# A minibinder against a Plasmodium TLDc domain-containing protein

The surface this binder covers, on a TLDc domain-containing protein from Plasmodium, is made mostly of β-strands, with a little helix and loop. It mixes aromatic side chains and cysteines with several acidic residues. The binder is a 72-residue helical minibinder that meets this surface with its second and third helices.

Target sequence: MKNTVVRIKAELENVKRLFCDDEYLWIFNIRDSTSSLTRDNIQFRKTDILEIPNSRGTANFMIKWTEYPKYSTINFVNRKNKKKKKKKKGGFFFFFGGGIELIDFFPSNNFIVEDTKGKLYYDVNLSDQNWCDYNEEHEMCVGIYNLEYEVN

Starting binder sequence: NEEDKEFTEEHLEEFLAKGKELLSGYSEELFQSFRQRFIQVIENQESKGKEVTIRKARKIFTQLYNFVIENQ

Structure prediction before any mutation:
Amino acid sequence: MKNTVVRIKAELENVKRLFCDDEYLWIFNIRDSTSSLTRDNIQFRKTDILEIPNSRGTANFMIKWTEYPKYSTINFVNRKNKKKKKKKKGGFFFFFGGGIELIDFFPSNNFIVEDTKGKLYYDVNLSDQNWCDYNEEHEMCVGIYNLEYEVN
Amino acid sequence: NEEDKEFTEEHLEEFLAKGKELLSGYSEELFQSFRQRFIQVIENQESKGKEVTIRKARKIFTQLYNFVIENQ
């Protein structure tokens, strides 16, 4: 029963915003809250809906660590940043773990970028913490560099 | 016009040598960062079937150089 925040930030070249849509592939290393068992590189999307056996609830990700019939879960938490000030260089993403601790986050290959001229770039891969492209119409480089991320 | 000709591997070596010259007063790490980014943009453009002329590569070079320097 733990709330987790993933925070990202980066150096931006001609980028208005860097964000994730509902199809973004979330990748984590996780740990069982009680047994210290781990699982690496688990993956889910906000749109994944798994029915929890013998429960009215659903989850985006689900695992059974032992033969005991209790499932551990992860849910994406829809929380909007209510700040109406200027755009920031990073983002916050919220998760609830039922019996799971999220340990490590790994950026995947389907971020979305909006450049300063309004053009959208899909399937932006930040697994190497850097990405760049070129806006032909405006003769403008677009880039994300030195991505930093933490799980708290 | 020479600037409208295709950007080739020989041009890439010339541009990277110029980048090293310009950034030698800062650090080798800074030059390698610039080099990686410059190559990445060129390769990204080629993979999309976009024409890369010497003129276009020079614009990319100048913008990435300025960005790297400004974030020193």

All structures and effects on binding described here come from computation, not measurement. Each design is made from the best one so far, called the baseline, and is compared with it. The first baseline is the starting binder.

## Gln45→Ile + Ile60→Gln + Gln63→Leu

The combination Gln45→Ile + Ile60→Gln + Gln63→Leu gives a large predicted loss. In the baseline, Gln45 on helix 2 hydrogen-bonds to the target's Asp133 and rests against its Tyr134. On helix 3, Ile60 lies against the target's Tyr134 and Cys141, while Gln63 hydrogen-bonds to the backbone of its Glu139 and Cys141.

The model cannot place the new design reliably. Two hydrogen-bonding side chains become nonpolar and a nonpolar one becomes polar, so any of the three mutations could be responsible.

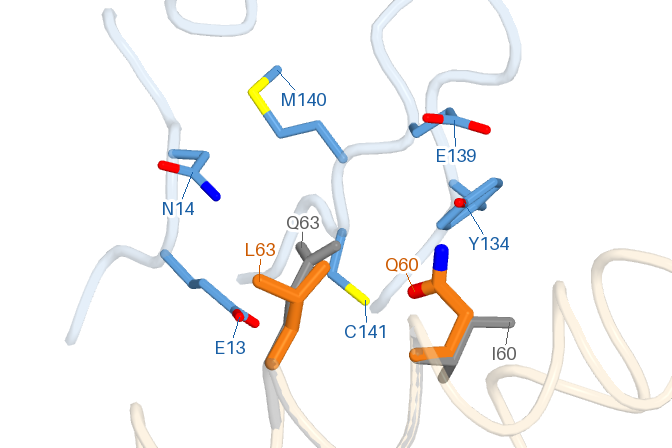
Gln63→Leu and Ile60→Gln laid onto the baseline pose near the target's Tyr134, Glu139 and Cys141, with old side chains in gray, new ones in orange and target residues in blue. Only one of the repeated predictions is pictured each time, with dashes for its possible hydrogen bonds; a bond that most other predictions lack is treated as absent in the text.

## Arg37→Phe + Gln45→His + Lys59→Gln

With Arg37→Phe + Gln45→His + Lys59→Gln, the design ranks far lower. Before the change, Arg37 on helix 2 leans on the target's Tyr145, and Lys59 on helix 3 forms a salt bridge with its Glu139. No dependable binding arrangement emerges afterwards. Removing two positive charges opposite an acidic surface may be costly, and histidine may not reproduce the hydrogen bond of Gln45, but these effects cannot be separated.

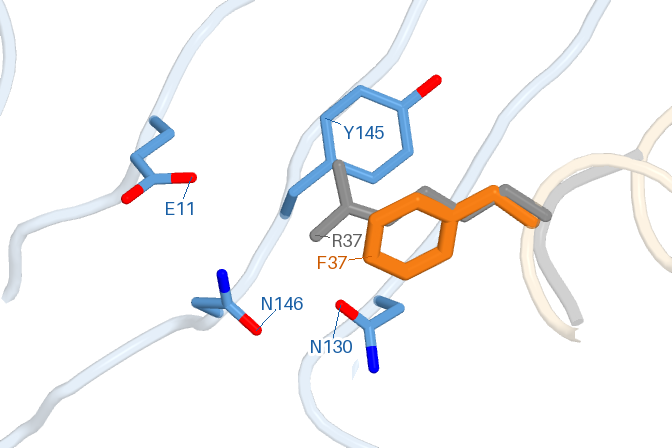
Arg37→Phe beside the target's Glu11, Asn130, Tyr145 and Asn146.

## Ile60→Leu

Ile60→Leu alone makes the binder much less likely to bind, by the model. Its position on the target becomes uncertain. Leucine matches isoleucine in size and is similarly hydrophobic, but branches one carbon further from the backbone. The fit against the target's Tyr134 and Cys141 therefore seems to depend on shape as well as hydrophobicity.

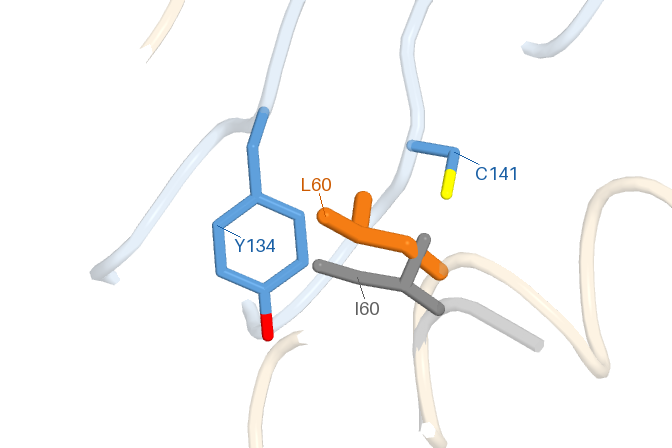
Ile60→Leu next to the target's Tyr134 and Cys141.

## Lys50→Asp

The predicted effect of Lys50→Asp is strongly negative. Lys50 sits in the loop between helices 2 and 3 and only grazes the target's Glu136, yet the mutant has no well-defined placement. So slight a contact hardly explains the result. Charge may, since the mutation puts a carboxylate near an acidic part of the target.

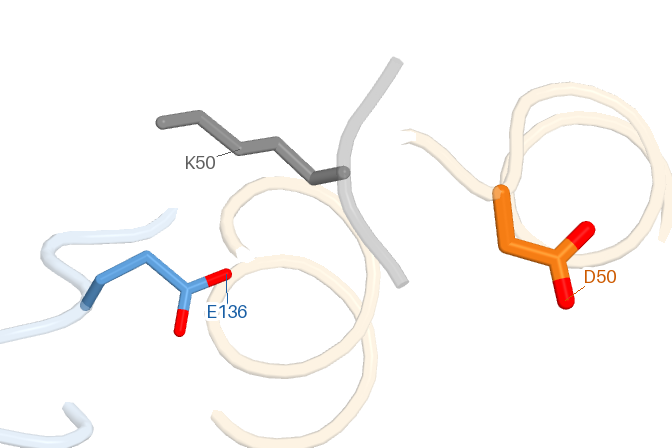
Lys50→Asp laid onto the baseline pose near the target's Glu136.

## Gln45→Asp + Gln63→Thr

Gln45→Asp + Gln63→Thr ranks far worse than the baseline. The model does not settle on a complex. Both glutamines donate hydrogen bonds in the baseline, and both replacements are shorter. Asp45 would bring a negative charge toward the target's Asp133, and Thr63 may not reach the target's backbone at Glu139 and Cys141. Either could account for the predicted loss.

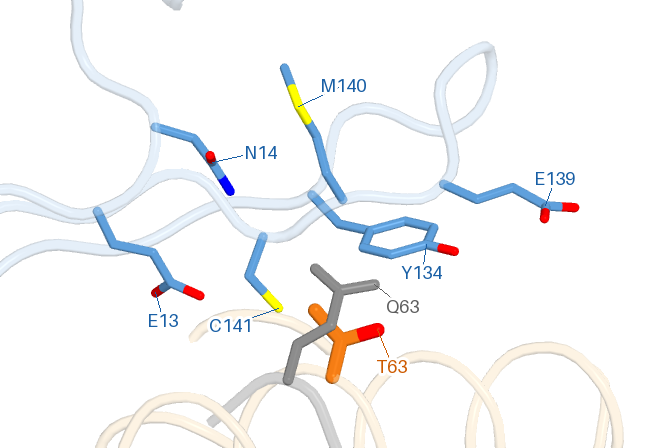
Gln63→Thr with the target's Glu13, Tyr134, Glu139, Met140 and Cys141.

## Lys59→Arg + Gln63→Asp

Lys59→Arg + Gln63→Asp leaves the ranking about level, and the baseline stays. Arg59 preserves the salt bridge to the target's Glu139. Asp63 still touches the target's Cys141 and hydrogen-bonds to its backbone, but loses the backbone bond to Glu139 and sits close to the like-charged Glu13.

Elsewhere, the binder's Arg37 gains a salt bridge with the target's Glu11. The binder's Asn44 now touches the target's Cys132 and bonds to its backbone, while Gln40 loses its packing there. These changes may roughly cancel.

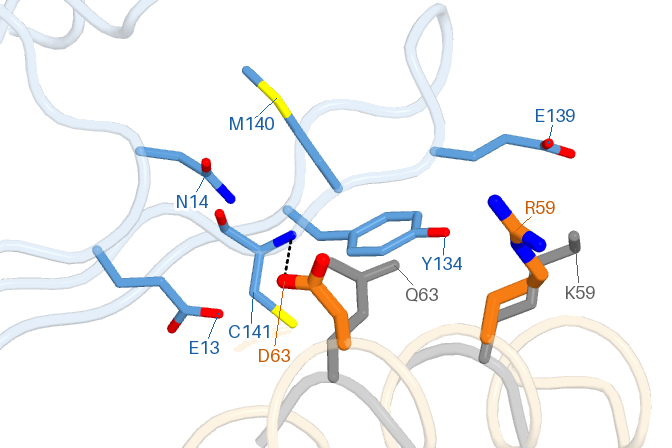
Gln63→Asp and Lys59→Arg near the target's Glu13, Glu139 and Cys141.

## Ile60→His

A large predicted loss follows Ile60→His. The model finds no convincing way to seat this binder. A flat, polar ring replaces the branched hydrocarbon that meets the target's Tyr134 and Cys141, and it probably suits that spot in neither shape nor polarity.

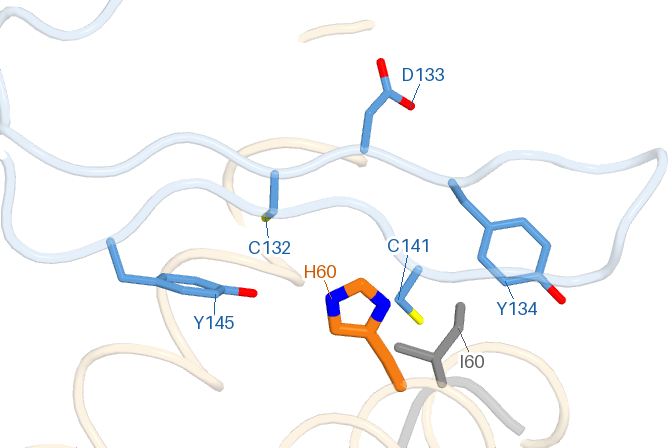
Ile60→His among the target's Cys132, Asp133, Tyr134, Cys141 and Tyr145.

## Gln45→Met + Ile60→Val

The design carrying Gln45→Met + Ile60→Val ranks lower. Met45 still rests on the target's Tyr134 but gives up the hydrogen bond to its Asp133. Val60 keeps isoleucine's contacts with the target's Tyr134 and Cys141, perhaps because it branches at the same carbon, although it is one methyl group smaller.

The binder's Arg37 picks up a salt bridge to the target's Glu11, and Asn44 a hydrogen bond to the backbone of the target's Cys132. These apparently do not offset the missing bond, the smaller side chain, or both.

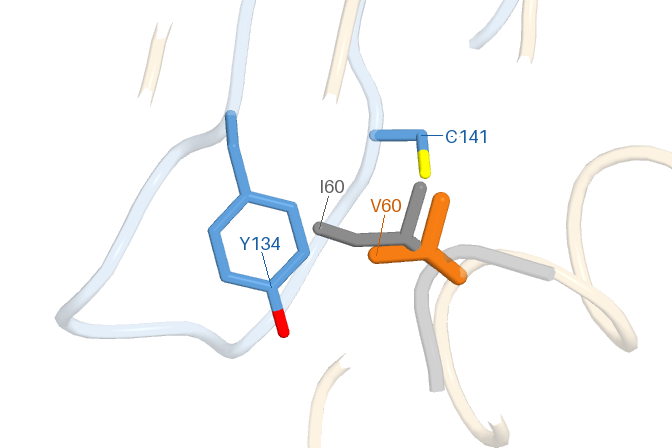
Ile60→Val against the target's Tyr134 and Cys141.

## Arg37→Asp

By the model, Arg37→Asp makes binding far less likely. No trustworthy complex is predicted. Aspartate is probably too short to lie along the target's Tyr145 as arginine does. It also reverses the charge near the target's Glu11, which Arg37 pairs with in some of the earlier designs.

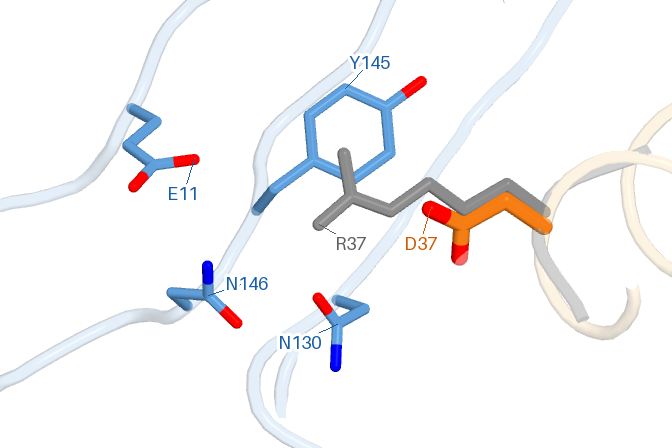
Arg37→Asp laid onto the baseline pose near the target's Glu11, Asn130 and Tyr145.

## Glu14→Ala + Val41→Thr

Glu14→Ala + Val41→Thr gives a predicted gain and becomes the baseline. Position 14, on helix 1, has no lasting contact with the target before or after. On helix 2, Val41 lies against the target's Cys132, whereas Thr41 lies against its Asp133. New hydrogen bonds run from the binder's Gln40 and Asn44 to the backbone of the target's Cys132, and from Gln45 to the backbone of its Tyr134.

Threonine has valine's shape with a hydroxyl in place of a methyl, which may help helix 2 settle along this polar stretch of strand. Alanine favors helices and also removes a negative charge here, so neither mutation can take sole credit.

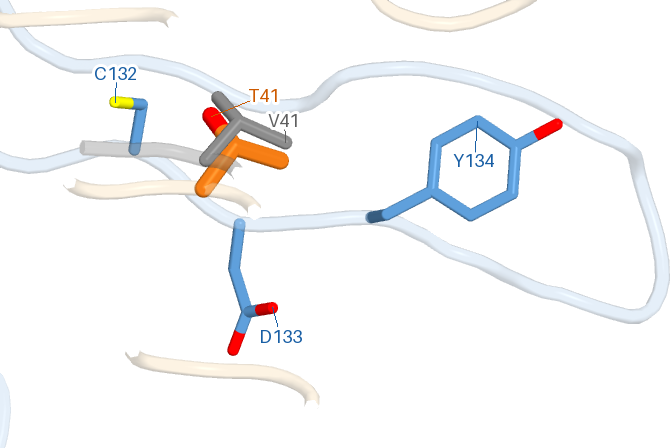
Val41→Thr beside the target's Cys132, Asp133 and Tyr134.

## Gln36→Asn + Ile60→Leu

Against the new baseline, Gln36→Asn + Ile60→Leu ranks far lower. Gln36, on helix 2, only brushes the target's Asn130, while Ile60 still meets its Tyr134 and Cys141. The mutant cannot be positioned with any certainty. Leu60 is the likelier cause, given its large predicted loss on its own, and the effect of Asn36 remains unknown.

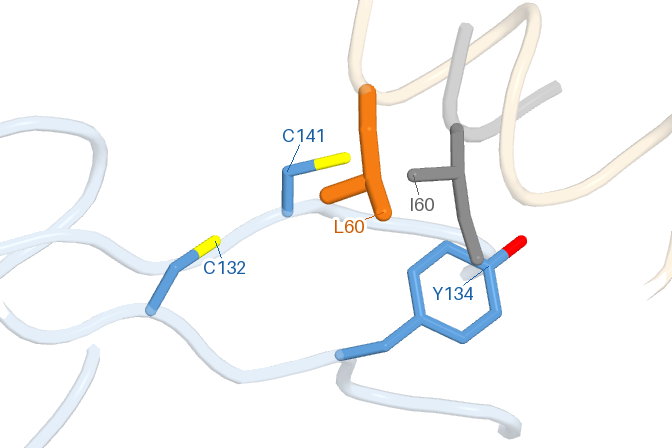
Ile60→Leu with the target's Cys132, Tyr134 and Cys141.

## Gln45→Met + Glu51→Arg + Leu64→Ile

For Gln45→Met + Glu51→Arg + Leu64→Ile, the predicted effect is strongly negative. Met45 touches the target's Tyr134 and Glu136 but loses glutamine's hydrogen bonds to Asp133 and the Tyr134 backbone. In the binder's loop, Glu51 makes a glancing contact with the target's Glu136, and Arg51 makes no steady one. On helix 3, Ile64 meets the target's Cys141 as leucine does, while Lys56 stops packing against the target's Glu136.

The missing hydrogen bonds are a plausible cause, though the other two mutations may contribute.

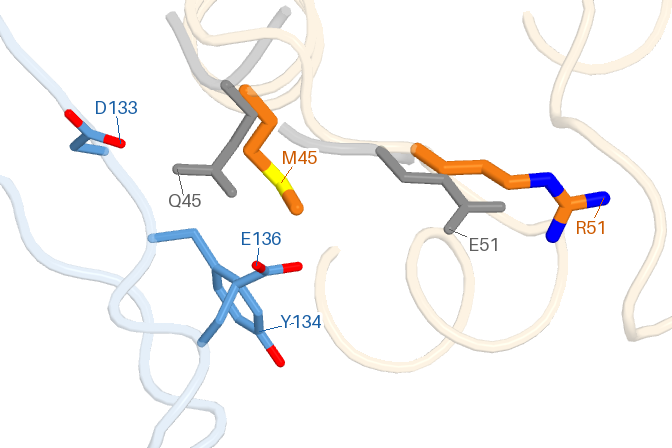
Gln45→Met and Glu51→Arg near the target's Asp133, Tyr134 and Glu136.

## Asn1→Ser + Leu30→Val + Glu46→Arg

Asn1→Ser + Leu30→Val + Glu46→Arg ranks higher, and all three mutations pass into the baseline. Position 1 is at the binder's N-terminus, and positions 30 and 46 are on helix 2. None holds a steady contact with the target in either design, so contacts do not explain the result. Arg46 makes the binder more positive, which might suit the acidic surface, but it is not tested alone.

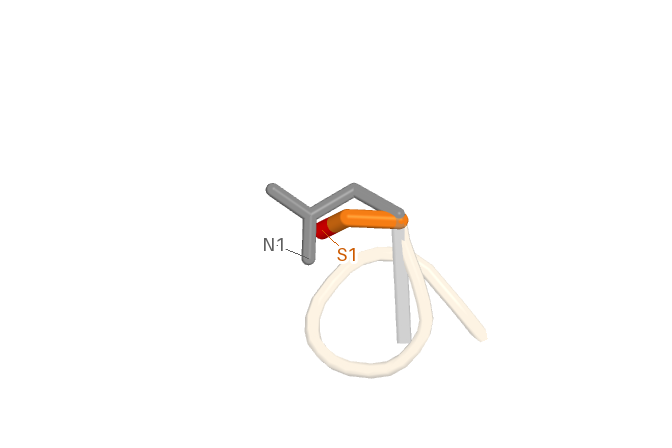
Asn1→Ser, with no target residue close enough to be drawn.

## Gln45→Lys

Gln45→Lys produces a large predicted loss. Lysine might seem a natural partner for the target's Asp133, yet the model no longer docks the binder reliably. Glutamine's amide can both donate and accept hydrogen bonds, and it engages the target's Asp133 and Tyr134 backbone together. Lysine is longer and can only donate. The site appears to need the amide's geometry, consistent with the lower ranking of every other design that replaces Gln45.

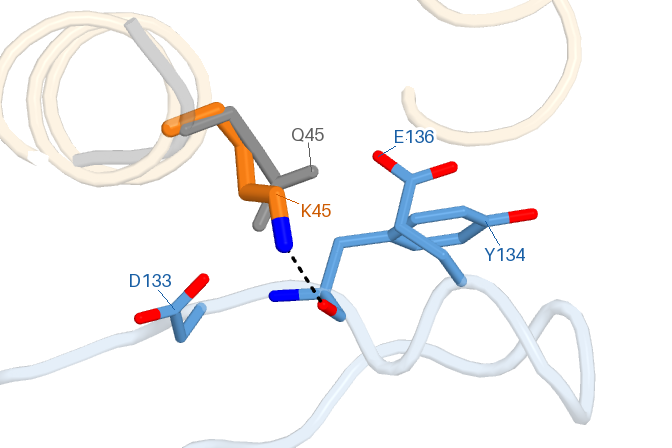
Gln45→Lys by the target's Asp133, Tyr134 and Glu136.

## Lys48→Ile

With Lys48→Ile, the binder ranks far worse. Lys48, near the end of helix 2, forms a salt bridge with the target's Asp133, whereas the shorter, uncharged Ile48 keeps no regular contact with the target. Because this is the only mutation, the result suggests that the charge pair is an important part of the interface.

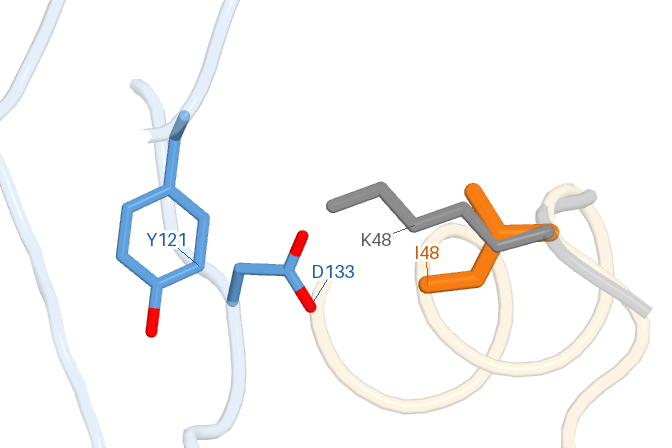
Lys48→Ile near the target's Tyr121 and Asp133.

## Val68→Leu

Val68→Leu makes the binder more likely to bind, by the model, and is carried into the baseline. Neither side chain at this helix 3 position stays in contact with the target, so the interface offers no direct explanation. Leucine is more favorable in helices than valine and may steady the segment holding the binder's Leu64 and Phe67, both of which touch the target.

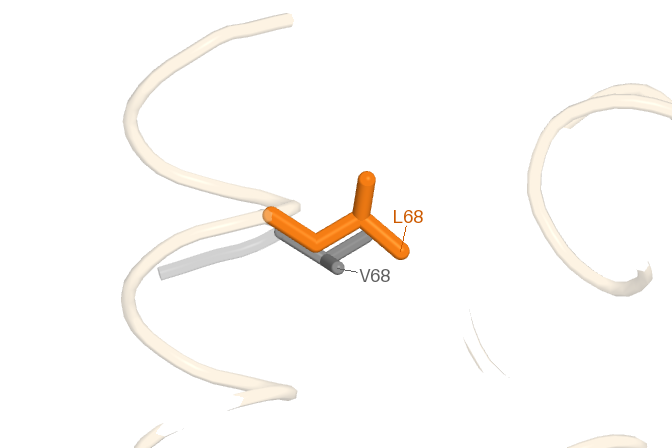
Val68→Leu, with no target residue near enough to show.

## Arg37→Tyr + Phe67→Trp

The pair Arg37→Tyr + Phe67→Trp ranks lower than the baseline. Tyr37 keeps arginine's contacts with the target's Cys132 and Tyr145 and adds packing and a hydrogen bond with its Asn130. On helix 3, Phe67 lies against the target's Leu12, Glu13 and Tyr145. The bulkier Trp67 keeps the last two but trades Leu12 for Glu11.

Added contacts bring no predicted gain here. The cost may come from the lost positive charge, from exchanging a hydrophobic neighbor for an acidic one, or from both.

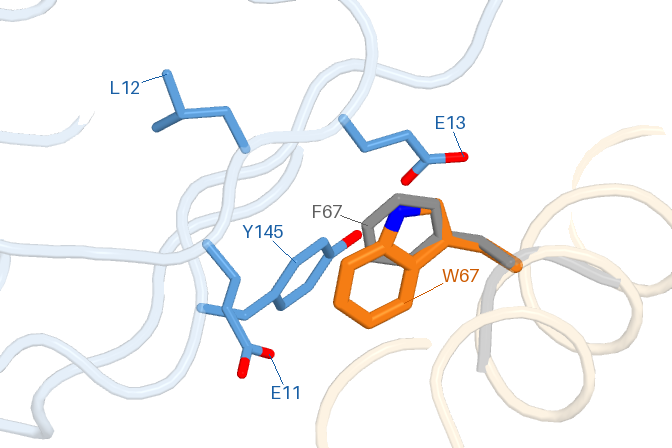
Phe67→Trp against the target's Glu11, Leu12, Glu13 and Tyr145.

## The final design

The best design carries Asn1→Ser + Glu14→Ala + Leu30→Val + Val41→Thr + Glu46→Arg + Val68→Leu. It ranks far higher than the starting binder, and its interface is predicted with confidence. Of the mutated residues, only Thr41 steadily touches the target.

Final binder sequence: SEEDKEFTEEHLEAFLAKGKELLSGYSEEVFQSFRQRFIQTIENQRSKGKEVTIRKARKIFTQLYNFLIENQ

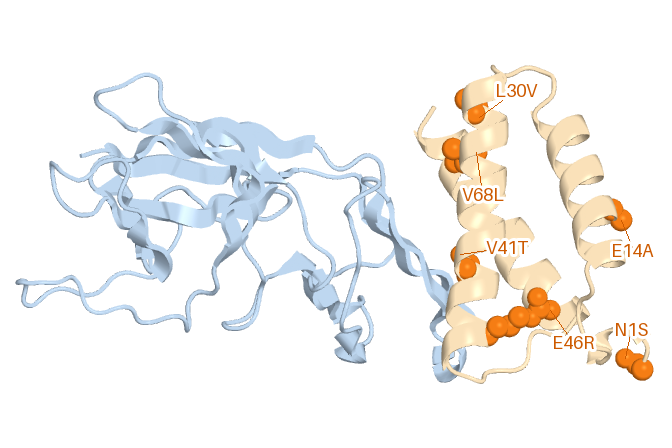
The final complex, with the target in pale blue, the binder in pale orange and side chains that differ from the start as orange spheres.

## What this target wants from a binder

On helix 2, the predictions favor polar side chains along the target's strand from Cys132 to Tyr134. The binder's Gln40, Asn44 and Gln45 hydrogen-bond to its backbone, with Thr41 alongside. The target's Asp133 is best met by a glutamine at position 45 and a positive charge at position 48.

On helix 3, they favor closely fitted hydrophobic side chains: Ile60 against the target's Tyr134 and Cys141, Leu64 against its Cys141, and Phe67 against its Leu12, Glu13 and Tyr145. Position 63 appears to need a side chain that can hydrogen-bond to the backbone of the target's Cys141, as glutamine and aspartate do.

Around these, the predictions favor long, basic residues: Arg37 on the target's Tyr145, Lys50 and Lys56 by its Glu136, and lysine or possibly arginine at position 59 for its Glu139. They disfavor aspartate at positions 37 and 50, loss of the Lys48 salt bridge, and every replacement tried for Gln45 or Ile60, even leucine for isoleucine. The predicted gains come with those residues left intact, from designs that make a small change at position 41 or alter positions with no steady target contact.